# Mutations in a nanobody against an Escherichia coli LprI family protein

Target, an E. coli lysozyme inhibitor LprI family protein: RMAFANADSDLSTVWSKLTPAKKKDLLPSQRQWIKTKDAMCGKVSMQGTDAEVKKMVDCQTQMTLSRIAFLRKQ

Starting nanobody, numbered sequentially along the chain: QVQLVESGGGLVQAGGSLRLSCAASGIIFSINAMGWYRQAPGKERELVAGILYDDGIKLYADSVKGRFTISRDNAKNTVYLQMNSLKPEDTAVYYCAAFNTNGGVRKYWGQGTQVTVSS

Folding the sequences together gives this model.
Amino acid sequence: RMAFANADSDLSTVWSKLTPAKKKDLLPSQRQWIKTKDAMCGKVSMQGTDAEVKKMVDCQTQMTLSRIAFLRKQ
Amino acid sequence: QVQLVESGGGLVQAGGSLRLSCAASGIIFSINAMGWYRQAPGKERELVAGILYDDGIKLYADSVKGRFTISRDNAKNTVYLQMNSLKPEDTAVYYCAAFNTNGGVRKYWGQGTQVTVSS
């Protein structure tokens, strides 16, 4: 959970540093990416066994770190 | 209105390899991502590998990293799962999934293909 919170915070920082033109260009794909992440990984939740929550959190974190890397190259 | 057809499952010895295919048909231009999930008896369905169409990012469950590779052939509207160094714990029904997230969220599932890894 802390690893995801750190990744999510880093994503917000990377996004905030994009130029207004880049934000406008990327906003539709960013919104779609959020929906896709939740659909594939499951929404962040404390429900389920510890193993189920860990798999969901690891998926959410991996997706978020990969998106950060993608955005830094834009 | 998306149909997914999996193939390539079967019985294989531990250490062996299989390649799963998932062909998509129908209204496929709106699909944003595809993935492979698996479900062993008595366990919840789990994500094995995924590929996002927008940025090309691939993701893998920790249990399969370094052994499984997801890939995509856009011309054939097909995704593949190359499974190497198979273990008995990889035994499961493998399901292809596709995601349309343009507006609402829609998930499409194949019927599944059995993978059995014997020791």

All structures and binding effects described here were computed, not measured, and remain predictions however plausible they seem.

## G50→A and L59→F

The CDR2 mutations G50→A and L59→F gave a poorer predicted binder than the starting baseline. Alanine rested against target M40, which glycine had only grazed, and phenylalanine kept leucine's contacts with target Q62 and M63. However, the backbone of binder Y60 lost its hydrogen bond to Q62, suggesting that the added bulk displaced this segment.

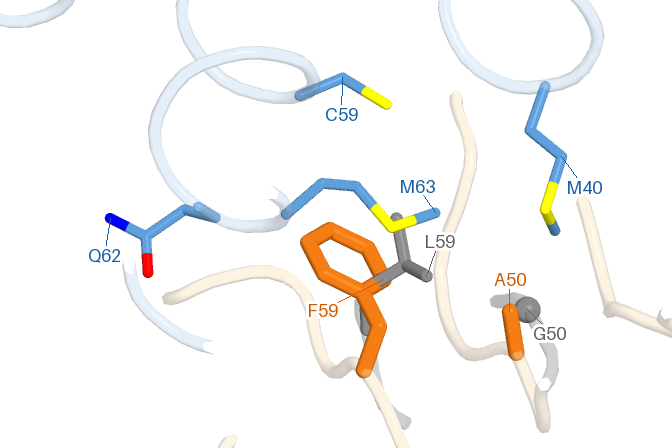
G50→A and L59→F near target M40, Q62 and M63, with old side chains gray, new ones orange and target residues blue. Each close-up shows one of several predicted models, with close polar atoms joined by dashes; a bond that most other predictions lack is treated as absent in the text.

## D55→W and T101→S

With D55→W in CDR2 and T101→S in CDR3, the nanobody was predicted to bind far worse. Tryptophan still lay against target F70 but could not replace the salt bridge to target R67. Serine, lacking threonine's methyl group, moved to target Q32, giving up the packing on target K35 and T36 and the hydrogen bond to T36.

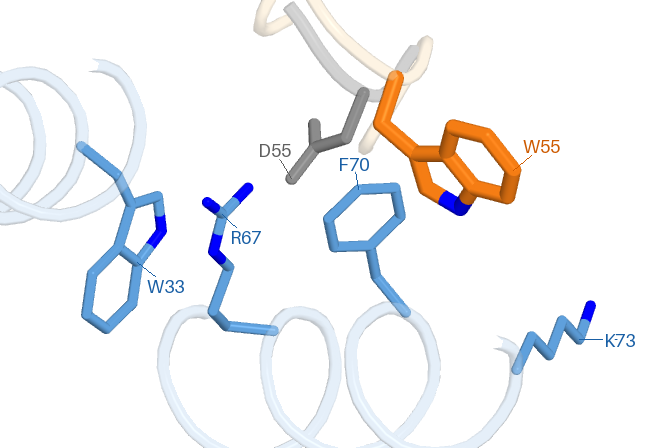
D55→W beside target R67 and F70.

## N32→T and G50→P

Combining N32→T in CDR1 with G50→P was expected to hurt considerably. Asparagine had hydrogen-bonded to target Q32, which the shorter threonine scarcely reached. Proline contacted target M40 and M63, but binder L52 left M40 and the Y60 backbone bond was again lost.

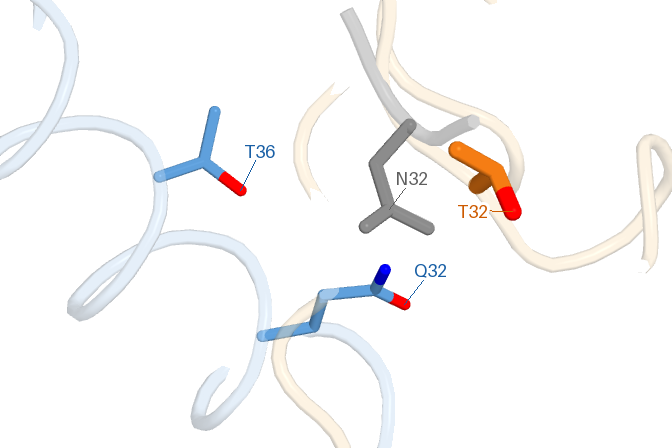
N32→T beside target Q32 and T36.

## G50→Y and L52→W

The candidate carrying G50→Y and L52→W in CDR2 underperformed severely in silico, and no reliable complex emerged. Leucine had sat against target M40 and M63, with glycine just brushing M40. Two large aromatic rings probably could not fit there.

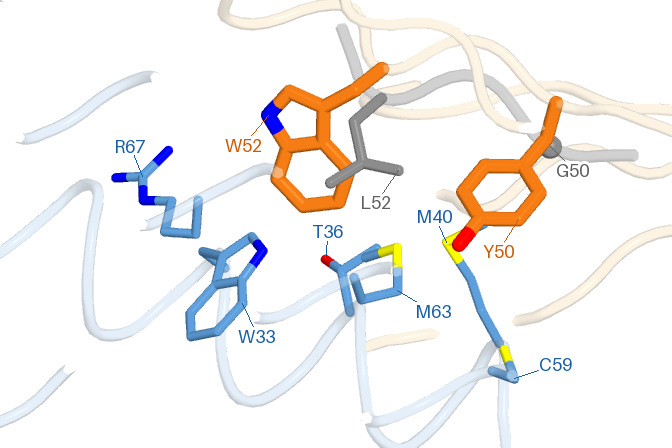
G50→Y and L52→W near target M40 and M63.

## I57→R and F99→L

I57→R in CDR2 with F99→L in CDR3 was predicted to weaken binding. Arginine exchanged isoleucine's packing on target S66 for a potentially repulsive position near target K73. Leucine preserved phenylalanine's contacts with target A39 and M40, although binder L52 and K107 lost their packing on M40 and A39, respectively.

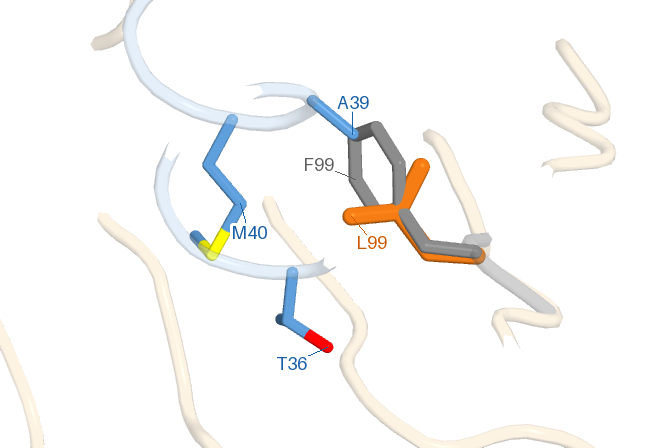
F99→L beside target A39 and M40.

## L52→Q and F99→S

A much poorer predicted binder resulted from L52→Q and F99→S, and it could not be placed on the target with confidence. Both original side chains had covered target M40, so their polar replacements plausibly removed much of the hydrophobic contact.

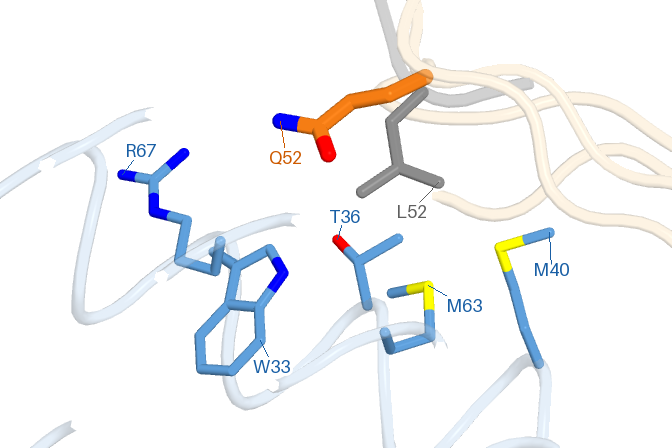
L52→Q near target M40 and M63, with the variant laid onto the baseline pose.

## G50→K and L59→Y

G50→K together with L59→Y was expected to hurt badly, and the binding mode became uncertain. In the baseline arrangement, lysine would have brought a long, charged side chain up to target M40, while tyrosine would have needed more room than leucine against target Q62 and M63.

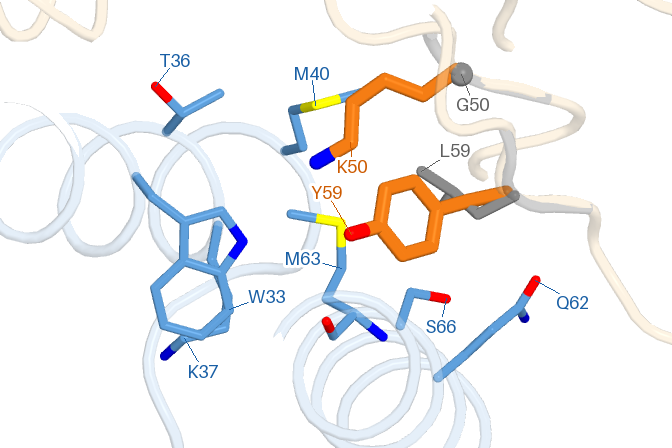
G50→K and L59→Y near target M40, Q62 and M63, with the variant laid onto the baseline pose.

## N32→H and F99→I

The pairing of N32→H and F99→I underperformed in silico. Histidine made no lasting target contact, forfeiting asparagine's hydrogen bond to target Q32, although binder Y53 gained one. Isoleucine still met target A39 and M40, but L52 and K107 lost the same packing as in the F99→L candidate, hinting that the aromatic ring supported these contacts.

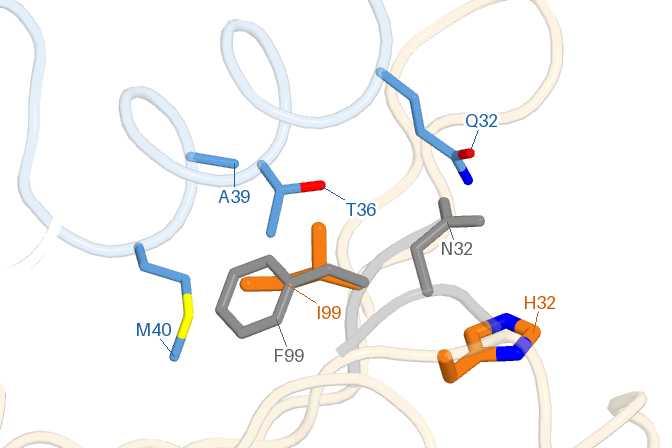
N32→H and F99→I near target Q32, A39 and M40.

## I57→S and K107→I

I57→S in CDR2 and K107→I in CDR3 produced a better predicted binder, and both were carried into a new baseline. Serine only grazed target S66, where isoleucine had packed. At 107, isoleucine hardly touched target A39, whereas lysine had packed on it and hydrogen-bonded to its backbone. These diminished contacts did not explain the gain, but showed that the original ones were dispensable in this combination.

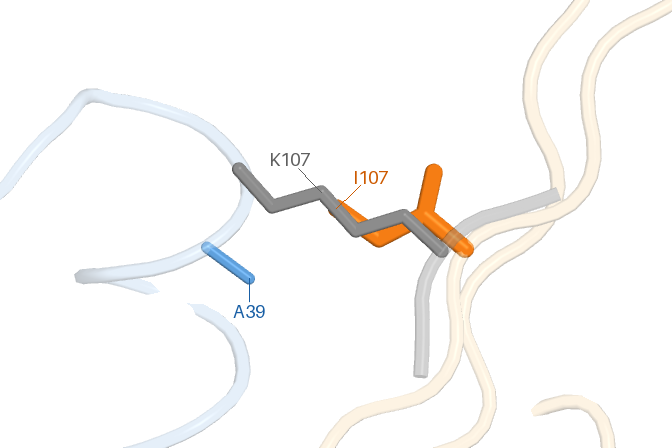
K107→I beside target A39.

## D54→E and D55→T

The adjacent CDR2 mutations D54→E and D55→T outperformed that baseline in silico and were both retained. Glutamate, one methylene longer than aspartate, kept the salt bridge to target R67 and added a hydrogen bond to target S29. Threonine gave up the second bridge to R67 but stayed against target F70. One well-placed carboxylate therefore seemed sufficient, although the two contributions were not separated.

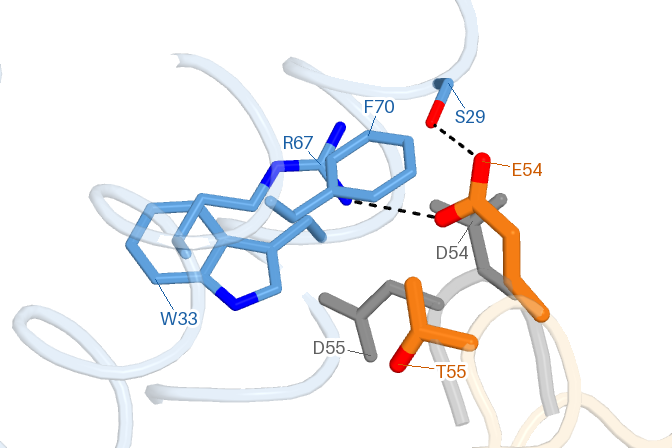
D54→E and D55→T near target S29, R67 and F70.

## L59→S and T101→A

Against the updated baseline, L59→S with T101→A was predicted to bind worse. Serine hydrogen-bonded to target Q62 but lost leucine's contact with target M63. Alanine, having no hydroxyl, lost the bond to target T36 and only skimmed that helix. Binder A33, which rested on target M40 in this baseline, also lost its contact.

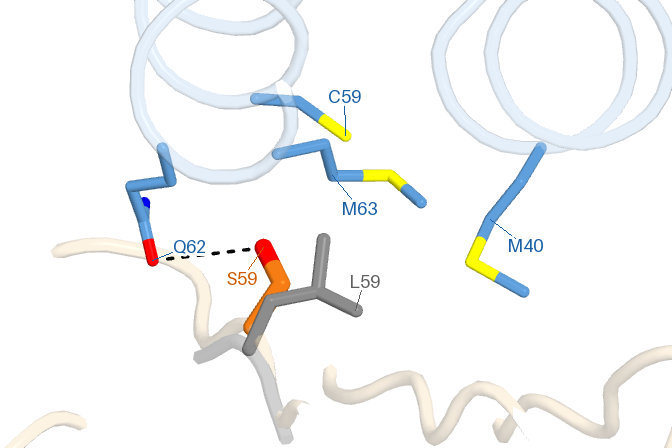
L59→S beside target Q62 and M63.

## A33→K and L59→M

Introducing A33→K in CDR1 and L59→M gave a far poorer predicted binder with no dependable pose. Methionine was a fairly conservative replacement for the leucine against target Q62 and M63. Lysine was the likelier problem, putting length and charge where a methyl group had met target M40, but it was not tested alone.

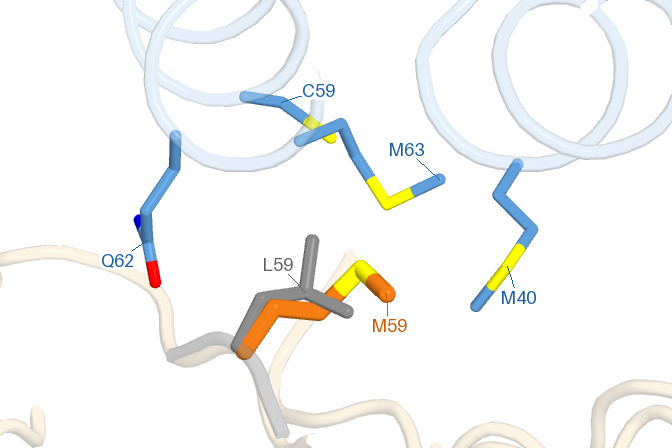
L59→M near target Q62 and M63, with the variant laid onto the baseline pose.

## T101→L and I107→F

The CDR3 pair T101→L and I107→F underperformed by a wide margin in silico. Phenylalanine made fuller contact with target A39, and leucine still packed on target K35 and T36. However, the hydrogen bond to T36 disappeared, as did that from the binder G103 backbone to K35, suggesting a shifted loop.

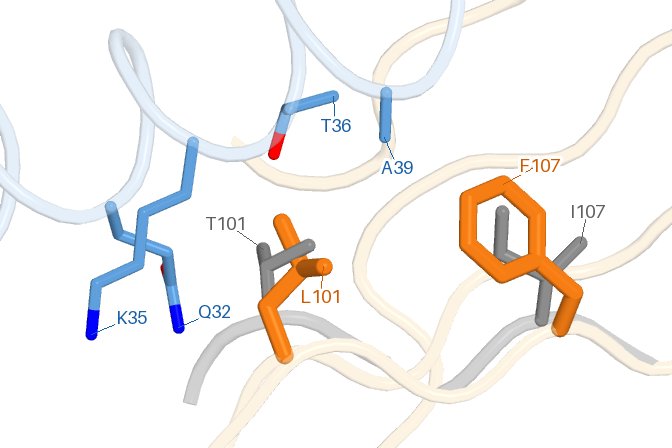
T101→L and I107→F near target K35, T36 and A39.

## I51→L and L52→P

In CDR2, I51→L with L52→P was expected to hurt. Position 51 remained at the fringe of target M40, and proline kept leucine's contact with target M63. The contacts thus offered no explanation, though proline may have strained the backbone.

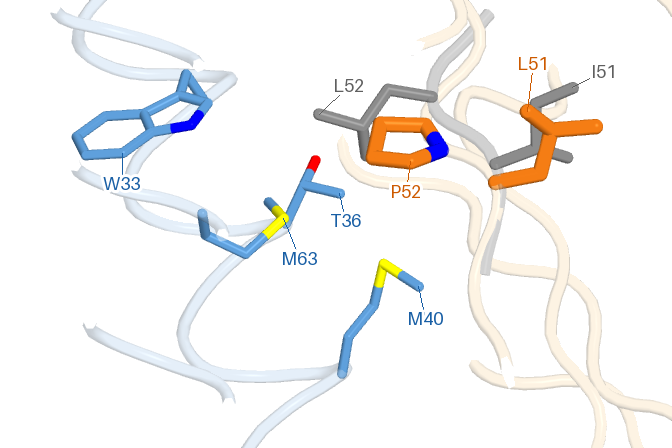
I51→L and L52→P near target M40 and M63.

## L59→T and T101→L

Predicted binding was much worse with L59→T and T101→L. Threonine at 59 retained contact with target Q62 and M63 and added a hydrogen bond to Q62. Leucine at 101 spread across target K35, T36 and A39, but again the T36 hydrogen bond was lost and binder A33 left target M40. Broader contact apparently did not make up for the original fit.

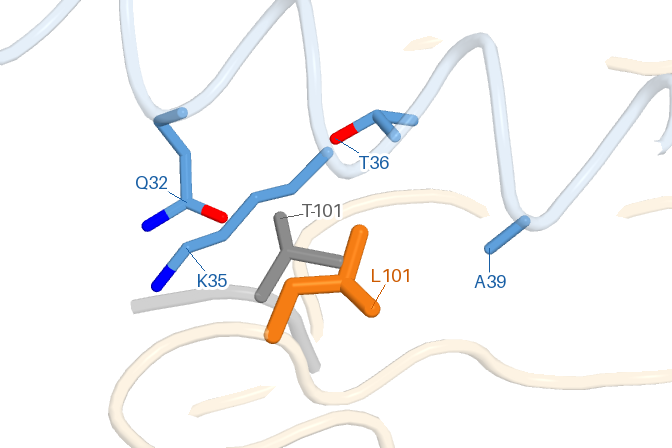
T101→L beside target K35, T36 and A39.

## G50→W and N102→D

G50→W, accompanied by N102→D in CDR3, made a far poorer predicted binder. Tryptophan reached target M40, C59 and M63, and aspartate kept asparagine's hydrogen bond to target Q32. No lost contact accounted for the result. Every replacement of G50 had appeared in an underperforming candidate, consistent with little room there, although each came with a second mutation.

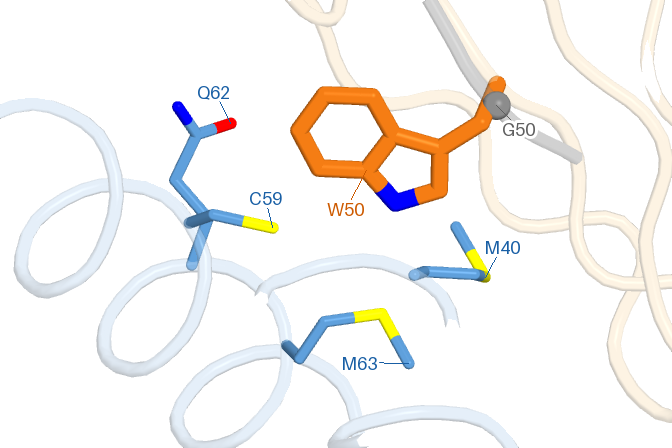
G50→W beside target M40, C59 and M63.

## E54→Q and F99→M

The nanobody bearing E54→Q and F99→M was predicted to bind much worse. Glutamine, similar in size to glutamate but neutral, lost both the salt bridge to target R67 and the hydrogen bond to target S29, pointing to a role for the charge. Methionine held target M40 but no longer covered target A39.

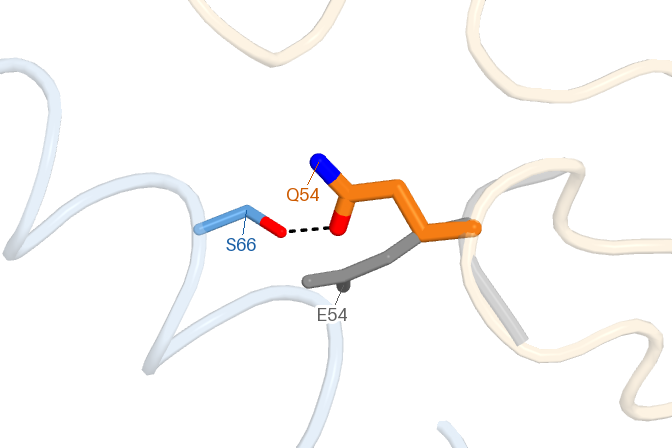
E54→Q with target S66, the old binder laid onto the new pose.

## F99→I and V105→W

In CDR3, F99→I with V105→W underperformed in silico. Isoleucine maintained contact with target A39 and M40, and tryptophan packed on A39, which valine had only brushed. Meanwhile binder N32 and A33 lost their packing on target Q32 and M40, respectively, so the reshaped CDR3 may have unsettled CDR1.

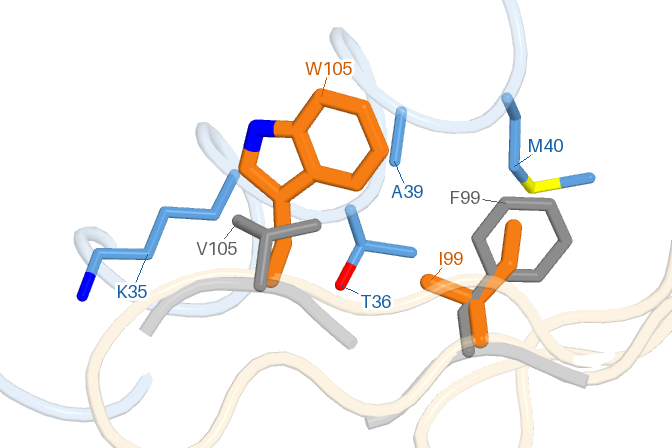
F99→I and V105→W near target A39 and M40.

## T101→A and I107→F

T101→A combined with I107→F was expected to hurt. Phenylalanine again rested on target A39, while alanine kept contact with target K35 but lost T36. The decline was smaller than for T101→L with I107→F on the same baseline. Since only position 101 differed, alanine was better tolerated there than leucine, possibly because space was limited.

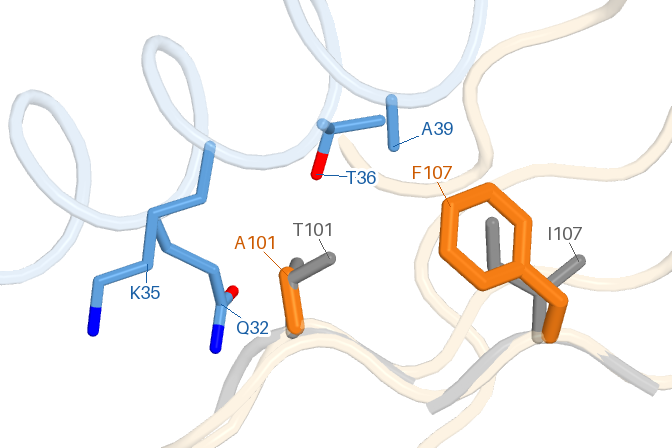
T101→A and I107→F near target K35, T36 and A39.

## The resulting design

The best design carried D54→E, D55→T, I57→S and K107→I. It was a better predicted binder than the starting nanobody and had a confidently modelled interface.

Final sequence: QVQLVESGGGLVQAGGSLRLSCAASGIIFSINAMGWYRQAPGKERELVAGILYETGSKLYADSVKGRFTISRDNAKNTVYLQMNSLKPEDTAVYYCAAFNTNGGVRIYWGQGTQVTVSS

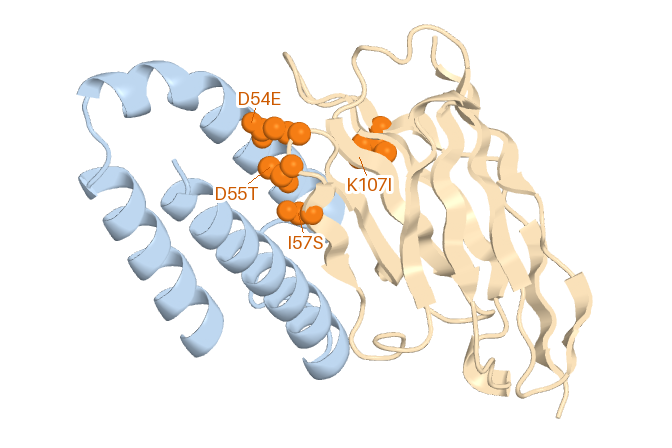
The final complex, with the target pale blue, the binder pale orange and side chains differing from the start as orange spheres.

## What the predictions favored

Because mutations came in pairs, most positional preferences were inferences. The predictions favored hydrophobic cover for target A39, M40 and M63, supplied by binder A33, L52, L59 and the aromatic F99, with glycine left at 50. Polar contacts surrounded this patch: binder N32 and N102 bonded to target Q32, and T101 offered a hydroxyl to target T36 with modest bulk. Glutamate at 54 suited target R67 and S29, leaving threonine at 55 to meet target F70.

The unmutated framework contributed hydrogen bonds from Y37 and Y60 to target M40 and Q62, and salt bridges from E46 and D62 to target K55 and K54. Binder positions 57 and 107 needed little direct contact.

The predictions disfavored bulky or charged side chains at 33 and 50, polar replacements at 52 and 99, leucine at 101, and leaving target R67 without an acidic partner. Added contacts alone were a poor guide, as they often came at the expense of neighboring hydrogen bonds or packing.